A protein surface built largely from β-strands, with aromatic and polar side chains close together, poses a chemical problem: a binder must cover the greasy parts without leaving polar groups buried and unpaired. Here the surface belongs to a Flavobacterium membrane-binding protein, possibly a single domain of it, and the binder is an antibody Fv. All structures and effects on binding come from computation, not experiment.

Target sequence: MKKYIMIAAVLISSVVMAQNKQPKLEAVGDMVKVTYLHDNGQVQQQGYYKNGKLEGQWVSFDDKGNKVAVAEYNNGQKVGTWLHWNEAAISQVSYSNNRIASVRNIKKDNLVNVD

Starting antibody: VH: QVQLVQSGAEVKKPGSSVKVSCKASGGTLSGYRVSWVRQAPGQGLEWMGWIFPVAGNTNYAQKFQGRVIITADESSNTAYMELNSLKSEDTAVYYCAKARVGDPGDIFGQNGGPFDIWGQGTMVTVSS VL: DIVLTQTPLSLPVSLGDQASISCRSSQSLVDEFGFNGLHWYLQKPGQSPKLLIYKASNRFSGVPDRFSGSGSGTDFTLKISRVEAEDLGVYFCSQAYDEDSITFGAGTKLELK

Here is the predicted structure of the unmutated complex.
């Protein structure tokens, strides 16, 4: 017990314990991939940082593993087409460097029927 | 459970600087935005700025731009707020607060609140 | 900056009363995805603020179900169905809709008559 407590206190250093208790960080080329977890261990959010800024695709999930949002960043700014799934619809928002270019809401029943 | 413990009360003279620390235990700060919020005696809450330690970026409220410096030290799991050129109007309790990782639709790095964990506060008194 | 106006500023109650606190925003807090960036905090005497309600209507972990939040856009309400002694203090609404300029309402002091 005492040895385990002392070892655990030593292993609570920011390097070792931070990786085990933190969002998961992975080097991917010149970017860092970050994965956040729900309390139940399912992925909550995942995306990339480049030079300390939001970069590329970011995706979020509910605690059942369903995708609920897709985002895109370039150099920390909102770009591209963003999607959000709610109970009845998909919200689609297009950005040009943080500026909203268009907004569209597509009911899920209509999306299935139109396809 | 994450807890935020701040440095002790300070008494400062006008024109000087103060640096308040905010140490986390039971988890790390590096994956979360940390904000500083102050409250003058008998007054409401005033947001000063945030740091996102893993990315190293900061954002300051316009009122404090040029006077506030927010930093973080990952090795000690501690955030700091330094306020320069102190005036009597800066007499307040200073809080650090951790932003909650957002619900679906809240993308990490774009969510400045809500604040789910607060430090106990640090009283800074500026008097001549 | 987004201005949040709370009413009333002082709310005297008896224990067991129902209480209602209003927060009005100078602009809509509904984002492009339908979320409201409005949050409620309670600051008990001598304590730090504590999160009660986030995104207008979601109770934070450990918050009793006698607390509820409602509203959308510019008008928001916090309700307490039966006030208990531990509920006394100052209630703040806050917006993080503009994460570059986070603001708070002036506060509503819930106090005994």
């Amino acid at each position: 017990m005492k040895k385990y407590i002392m070892i655990a206190a030593v292993l609570i250093s920011s390097v070792v314990m931070a990786q085990n208790k933190q969002p998961k960080l992975e080097a991917v080329g010149d970017m860092v991939k970050v994965t956040y977890l729900h309390d139940n261990g399912q992925v909550q959010q995942q995306g990339y940082y480049k030079n300390g800024k939001l970069e590329g695709q970011w995706v979020s999930f509910d605690d059942k593993g369903n995708k609920v949002a897709v985002a895109e960043y370039n150099n920390g700014q909102k770009v591209g087409t963003w999607l959000h799934w709610n109970e009845a619809a998909i919200s689609q928002v297009s950005y040009s460097n943080n500026r909203i270019a268009s907004v569209r809401n597509i009911k899920k029943d209509n999306l299935v029927n139109v396809d | 459970q994450v807890q935020l413990v701040q440095s002790g009360a300070e008494v400062k003279k006008p024109g000087s600087s103060v640096k308040v620390s905010c140490k986390a235990s039971g988890g790390t700060l590096s994956g979360y935005r940390v904000s500083w919020v102050r409250q003058a005696p008998g007054q409401g809450l005033e947001w000063m700025g945030w740091i996102f330690p893993v990315a190293g970026n900061t954002n300051y409220a316009q009122k404090f731009q040029g006077r506030v410096i927010i930093t973080a030290d990952e090795s000690s799991n501690t955030a700091y707020m330094e306020l320069n050129s102190l005036k009597s109007e800066d007499t307040a309790v200073y809080y650090c607060a951790k932003a909650r990782v957002g619900d679906p639709g809240d993308i990490f790095g774009q969510n400045g609140g809500p604040f789910d964990i607060w430090g106990q506060g640090t009283m800074v008194t500026v008097s001549s | 900056d987004i201005v949040l106006t709370q009413t009333p500023l002082s709310l005297p109650v008896s224990l067991g009363d129902q209480a209602s606190i209003s927060c009005r925003s100078s602009q809509s807090l509904v984002d492009e995805f339908g979320f409201n960036g409005l949050h409620w905090y309670l600051q008990k005497p001598g304590q730090s603020p504590k999160l009660l309600i986030y995104k207008a209507s979601n109770r934070f972990s450990g918050v009793p179900d006698r607390f509820s939040g409602s509203g959308s856009g510019t008008d928001f309400t916090l309700k307490i169905s039966r006030v208990e002694a531990e509920d006394l203090g100052v209630y703040f609404c806050s917006q993080a809709y503009d994460e570059d300029s986070i603001t708070f309402g002036a506060g509503t002091k819930l106090e005994l008559k």

Residues are numbered sequentially along each chain, not by an antibody convention. Each mutant is made from and compared with the parent, the best design so far. The first parent is the starting antibody, which has no reliably modelled position on the target.

The first mutant combines heavy-chain F52->V in CDR-H2 with light-chain E32->Q in CDR-L1, and is predicted to bind more weakly. One edit removes an aromatic ring and the other a negative charge. Neither antibody docks convincingly, so no contact can explain the decline.

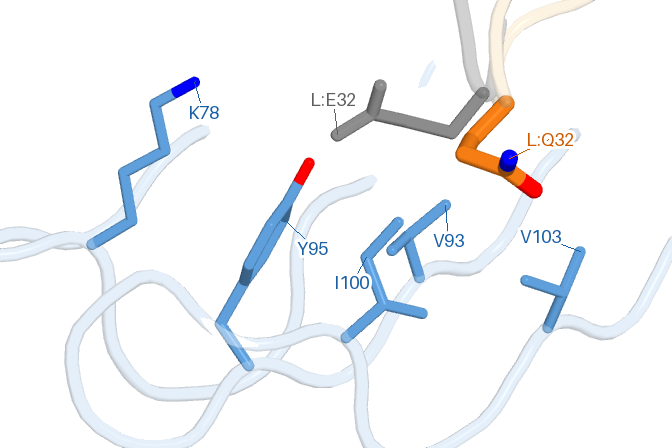
Light-chain E32->Q near target K78, V93 and Y95, with the old side chain gray, the new one orange and target residues blue. Here and below, any dashes link polar atoms that lie close in one sampled model; the text goes by what most predictions agree on, which may be fewer bonds.

Light-chain F35->E, in CDR-L1, leaves predicted binding about the same. Trading a ring for a carboxylate is a big chemical change, but with the binding mode still unresolved it says little about this position. The parent stays.

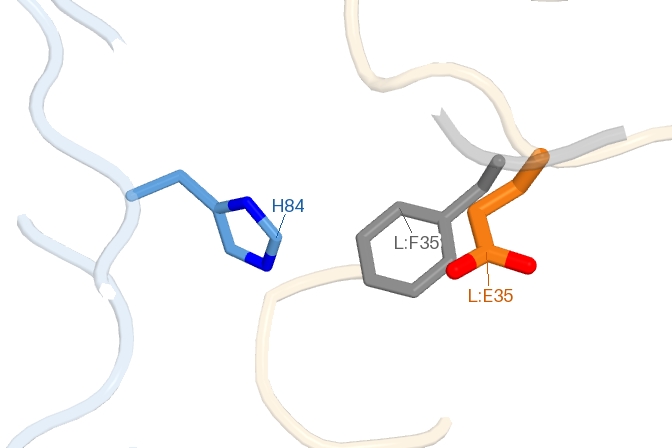
Light-chain F35->E with target H84.

Heavy-chain T28->L, in CDR-H1, is computed to be favorable. A well-defined complex now appears, in which the leucine lies against target P23 and forms a backbone-to-backbone hydrogen bond with target Q22. Any residue has a backbone to offer, so leucine's own contribution is more likely its nonpolar contact with the proline ring. This mutant becomes the parent.

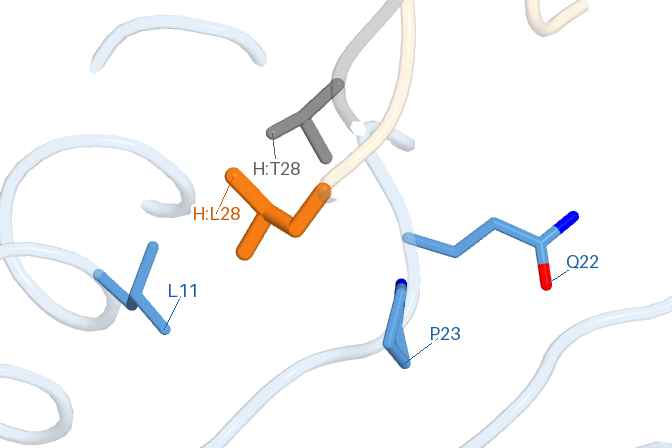
Heavy-chain T28->L with target L11, Q22 and P23.

With light-chain F33->M and F35->A together, the antibody is predicted to bind far worse. In the parent, light-chain F33 rests on target W82, H84 and V93, and light-chain F35 also meets that histidine. The mutant has no dependable docking. A flexible methionine and a tiny alanine probably cannot replace two flat rings against an aromatic patch, though the loss cannot be divided between them.

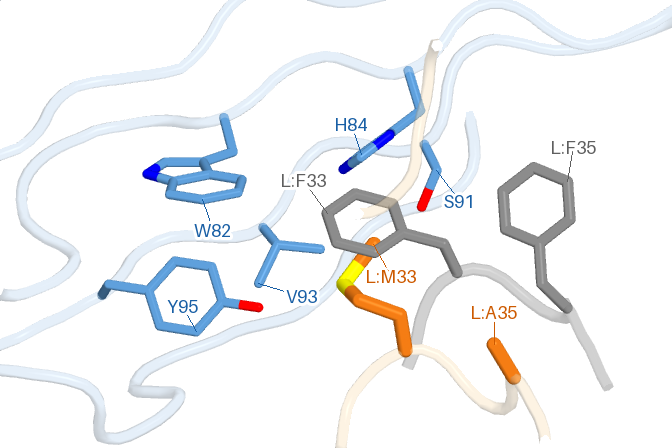
Light-chain F33->M and F35->A with target W82, H84 and V93.

Heavy-chain V54->W, in CDR-H2, is computed to be unfavorable. The valine sits against target Y49, whereas with tryptophan the complex becomes uncertain. The large double ring may be hard to accommodate in this setting.

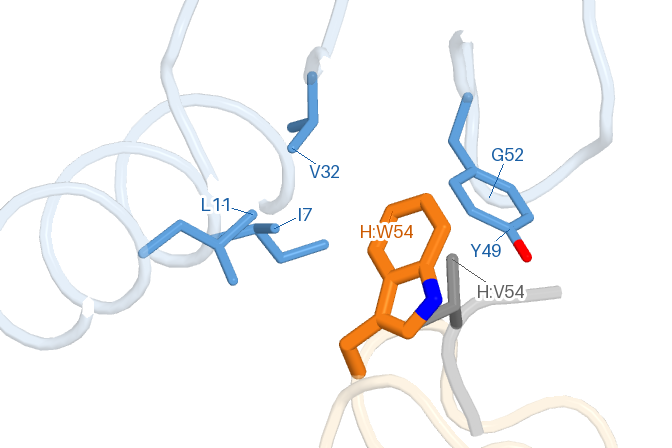
Heavy-chain V54->W with target V32, Y49 and G52.

Pairing heavy-chain L28->M with F52->I makes little difference to predicted binding. The methionine only grazes target Q22 and P23, and the isoleucine keeps little of the phenylalanine's contact with target Y49. Heavy-chain A55 meanwhile reaches target G52, which may offset these losses. Neither edit is kept.

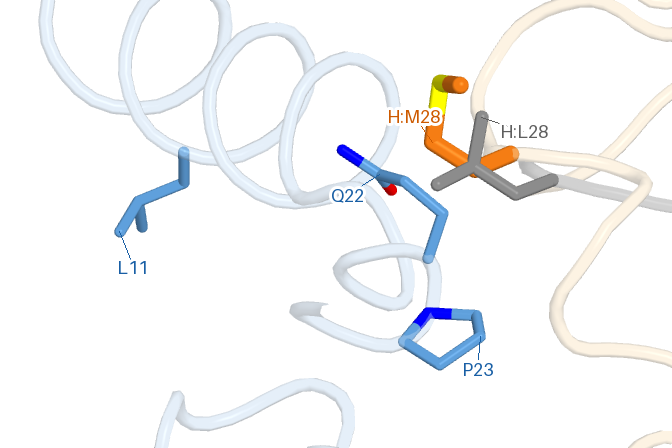
Heavy-chain L28->M with target Q22 and P23.

Heavy-chain F52->W with P104->V, the latter in CDR-H3, is also computed to be roughly neutral. The antibody shifts, and the tryptophan meets target L54 in place of Y49. Of the proline's partners, target V68, A69 and H84, the valine keeps only H84. Heavy-chain Y32 gains a hydrogen bond to the backbone of target Q22, while heavy-chain L28 leaves target P23. Contacts are exchanged without evident profit, and the parent stands.

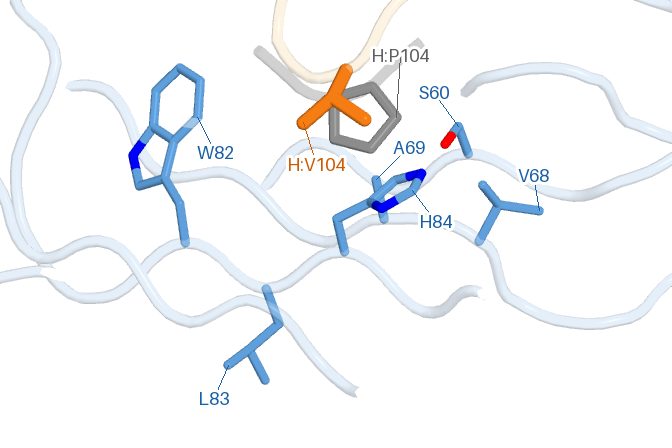
Heavy-chain P104->V with target V68, A69 and H84.

A mutant carrying heavy-chain G102->V and light-chain E32->F is predicted to bind much more weakly. In the parent, the glycine's backbone hydrogen-bonds to target Q45. The glutamate forms a salt bridge with target K78, hydrogen-bonds to Y95 and lies against V93, Y95 and I100. After the edits, no clear binding mode remains. Phenylalanine can make neither of the glutamate's polar interactions, and valine restricts a backbone that glycine leaves free, so either could be responsible.

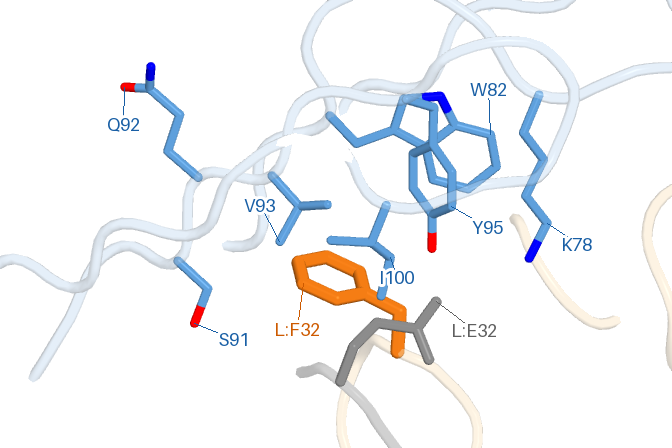
Light-chain E32->F with target K78, V93, Y95 and I100.

Light-chain E32->F, this time with light-chain F33->Y, is computed to be strongly unfavorable. The modelled complex again loses its definition. Besides the glutamate's removal, a hydroxyl is added to the ring that covers target W82, H84 and V93, where it may lack a partner. Two large losses sharing E32->F cast suspicion on that edit, but neither isolates it.

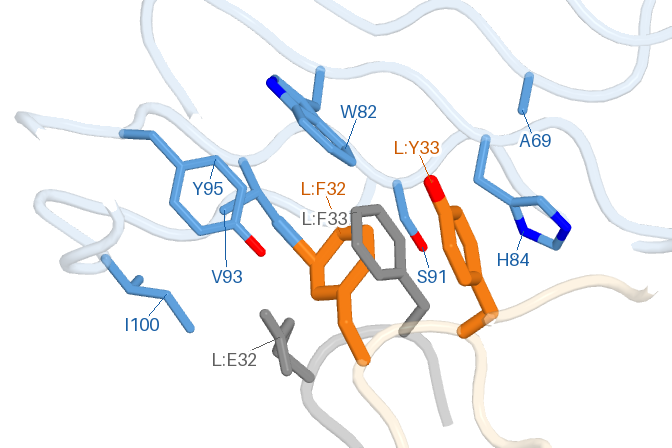
Light-chain E32->F and F33->Y with target W82, H84, V93 and Y95.

Predicted binding holds roughly level with heavy-chain P104->Y and I107->K, both in CDR-H3. The tyrosine retains only target H84 from the proline's contacts. The isoleucine merely brushes target Q45 and A71, and the lysine finds no lasting partner. As the antibody shifts, heavy-chain F108 settles on target V59 and A69 and heavy-chain A55 on target G52, while heavy-chain L28 loses target P23. The gains seem to cancel the losses, and the edits are dropped.

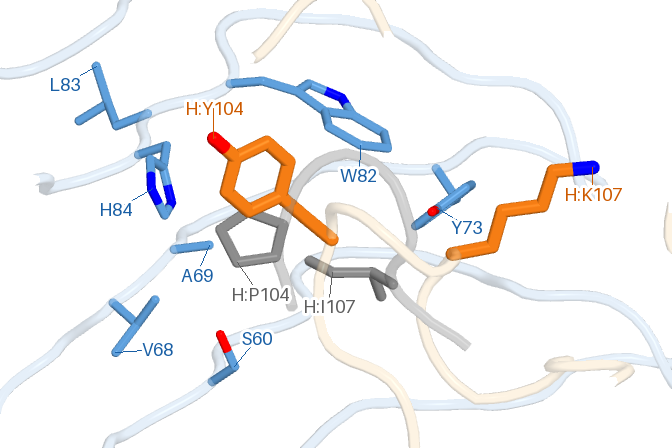
Heavy-chain P104->Y and I107->K with target V68, A69, Y73 and H84.

The mutant with heavy-chain F52->Y and V101->P is predicted to bind worse. In the parent, the phenylalanine touches target Y49, and the valine, in CDR-H3, nestles against target Y36, Q44 and Q45. The mutant cannot be placed with confidence. Proline removes a backbone NH and may distort the loop, although the tyrosine's added hydroxyl could also matter.

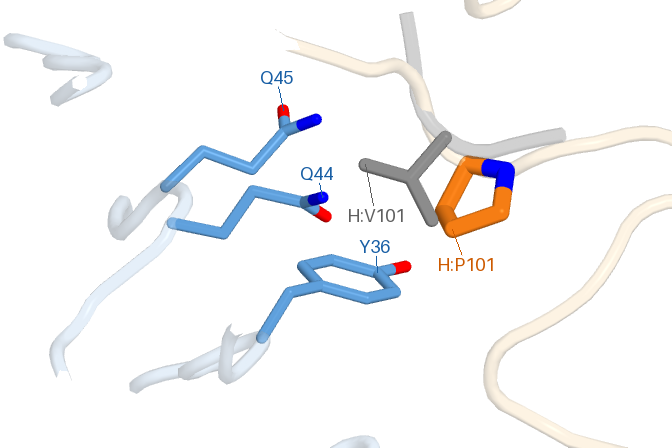
Heavy-chain V101->P with target Y36, Q44 and Q45.

Heavy-chain F52->L together with V54->F is predicted to bind much more tightly. The leucine preserves contact with target Y49, while the new phenylalanine reaches beyond Y49 to target L25 and V32. The antibody repositions, and heavy-chain N57 gains hydrogen bonds to the backbone of target N51 and G52. Heavy-chain L28 loses target P23 but still bonds to Q22 through its own backbone, and heavy-chain G102 loses its bond to target Q45.

Wider coverage of a hydrophobic patch plausibly drives the gain. The earlier tryptophan at heavy-chain position 54 may have been too big, or may have needed the smaller neighbor at 52. Neither edit is tested alone, and both pass into the new parent.

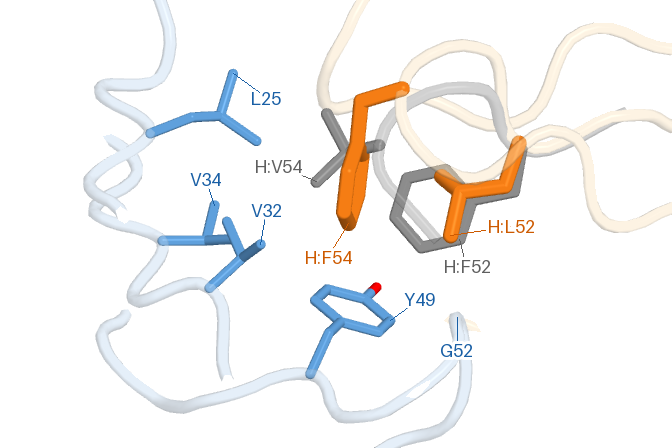
Heavy-chain V54->F and F52->L with target L25, V32 and Y49, the old binder laid onto the new pose.

Heavy-chain L28->T with G31->A, both in CDR-H1, is predicted to bind better. The restored threonine keeps the backbone hydrogen bond to target Q22, suggesting that leucine is dispensable once it has left target P23. The alanine keeps glycine's backbone bond to target Y36 and adds packing against P23 and Y36. Its methyl group may fill a small gap, though the edits share the credit. Despite losing the bond from heavy-chain N57 to target N51, this mutant becomes the parent.

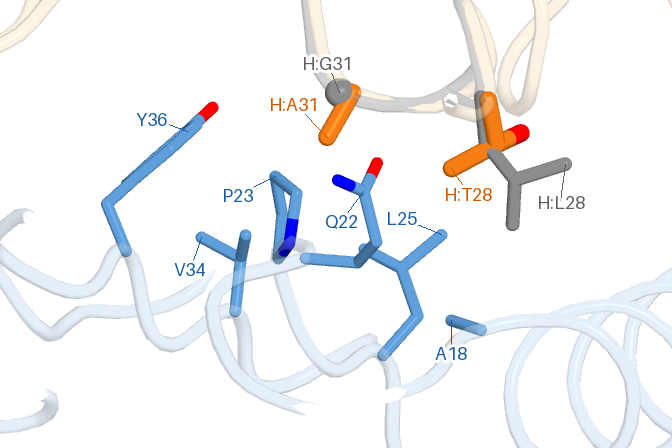
Heavy-chain G31->A and L28->T with target Q22, P23 and Y36.

Combining heavy-chain Y32->H, in CDR-H1, with light-chain F33->N is computed to be highly unfavorable. The histidine still contacts target P23 and Y36, as the tyrosine does. The small, polar asparagine, however, holds none of the phenylalanine's contacts with target W82, H84, S91 and V93, making it the likelier cause. Heavy-chain T28 also loses target Q22, and heavy-chain F108 loses target A69. Light-chain E32 trades its hydrogen bond to target Y95 for a salt bridge with K78.

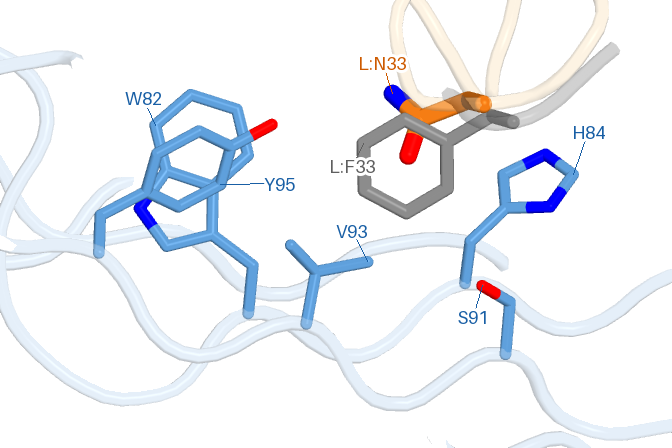
Light-chain F33->N with target W82, H84, S91 and V93.

Heavy-chain V101->T with light-chain A96->G, in CDR-L3, has no appreciable effect on predicted binding. Threonine, similar in shape to valine, stays against target Y36 and replaces packing on Q45 with a hydrogen bond. Light-chain position 96 has no consistent target contact in either form. New backbone bonds from heavy-chain D103 and G109 to target Q45 and Y73 bring no net benefit, perhaps because polar groups must shed water to form them. The parent is retained.

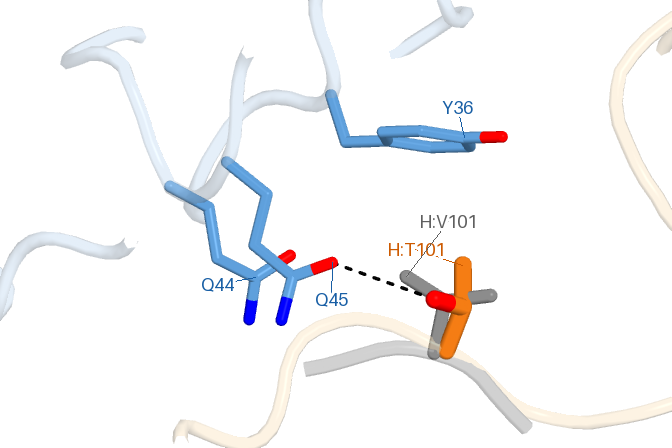
Heavy-chain V101->T with target Y36, Q44 and Q45.

On its own, heavy-chain V101->W is predicted to bind more weakly. Tryptophan keeps valine's contacts with target Y36 and Q45 and even adds a hydrogen bond to Q45. The contacts therefore do not explain the result, though strain from its bulk is a possibility.

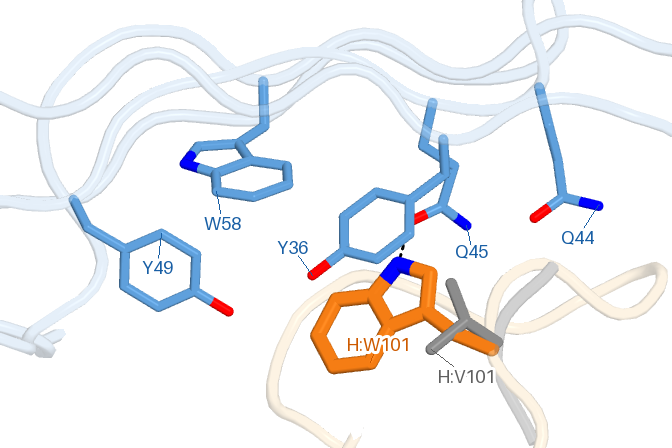
Heavy-chain V101->W with target Y36, Q45, Y49 and W58.

Heavy-chain N57->K, in CDR-H2, with V101->M is computed to be unfavorable. The asparagine sits against target G52 and hydrogen-bonds to its backbone, whereas the lysine only skims G52 and K53. The methionine keeps target Y36 but loses Q45. Both long, flexible side chains seem to fit less snugly than the short ones they replace.

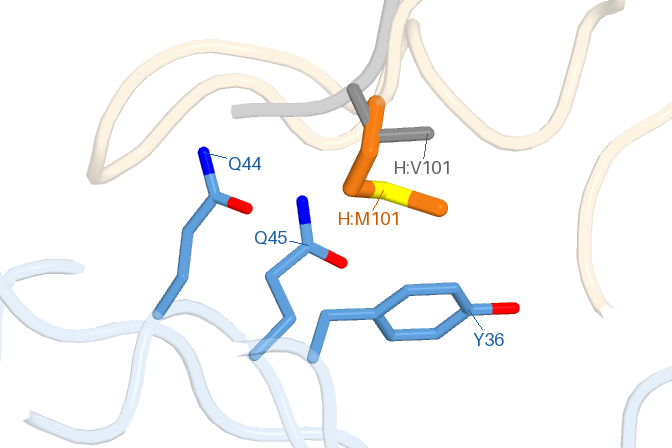
Heavy-chain V101->M with target Y36, Q44 and Q45.

The best design overall is the parent produced by heavy-chain L28->T and G31->A. It has a confidently modelled interface and is predicted to bind far better than the starting antibody. Because position 28 returns to threonine, the net edits are just heavy-chain G31->A, F52->L and V54->F.

Final antibody: VH: QVQLVQSGAEVKKPGSSVKVSCKASGGTLSAYRVSWVRQAPGQGLEWMGWILPFAGNTNYAQKFQGRVIITADESSNTAYMELNSLKSEDTAVYYCAKARVGDPGDIFGQNGGPFDIWGQGTMVTVSS VL: DIVLTQTPLSLPVSLGDQASISCRSSQSLVDEFGFNGLHWYLQKPGQSPKLLIYKASNRFSGVPDRFSGSGSGTDFTLKISRVEAEDLGVYFCSQAYDEDSITFGAGTKLELK

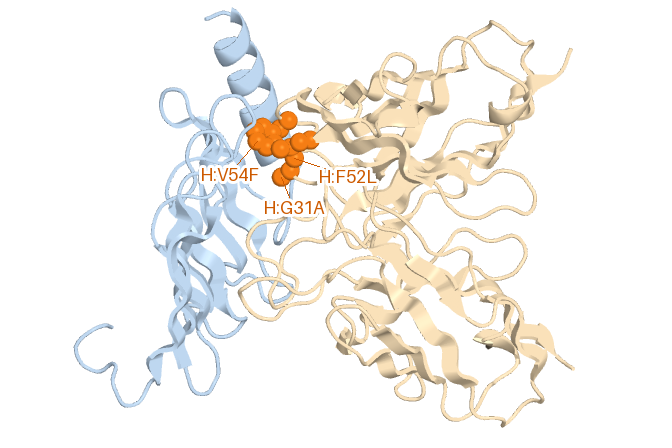
The whole final complex, with the target pale blue, the binder pale orange and side chains that differ from the start as orange spheres.

For this target, the predictions favor nonpolar cover on several patches, with a few well-placed polar groups alongside. Heavy-chain F54 covers target L25, V32 and Y49, with leucine beside it at 52 and a short hydrogen-bonding asparagine at 57. Target P23 and Y36 take a small methyl group from heavy-chain A31 and a ring from heavy-chain Y32, while heavy-chain position 28 contributes through its backbone. Heavy-chain position 101 suits a compact, β-branched valine or threonine against target Y36 and Q45. Heavy-chain I107 contacts target A69 and W82, and heavy-chain F108 spans target Q45, W58, V59, S60, A69 and A71, although it is never varied. In the light chain, the predictions favor phenylalanine at 33 over target W82, H84 and V93, backed by F35, and glutamate at 32 to hydrogen-bond with target Y95.

The clearest things to avoid are tryptophan at heavy-chain 101 and, at least beside heavy-chain F52, at 54. Every mutant that replaces light-chain E32 or F33 is also predicted to bind worse, as are those with proline or methionine at heavy-chain 101 or lysine at 57, though each carries a second edit. In these models, a close fit appears to count for more than extra bulk or extra hydrogen bonds.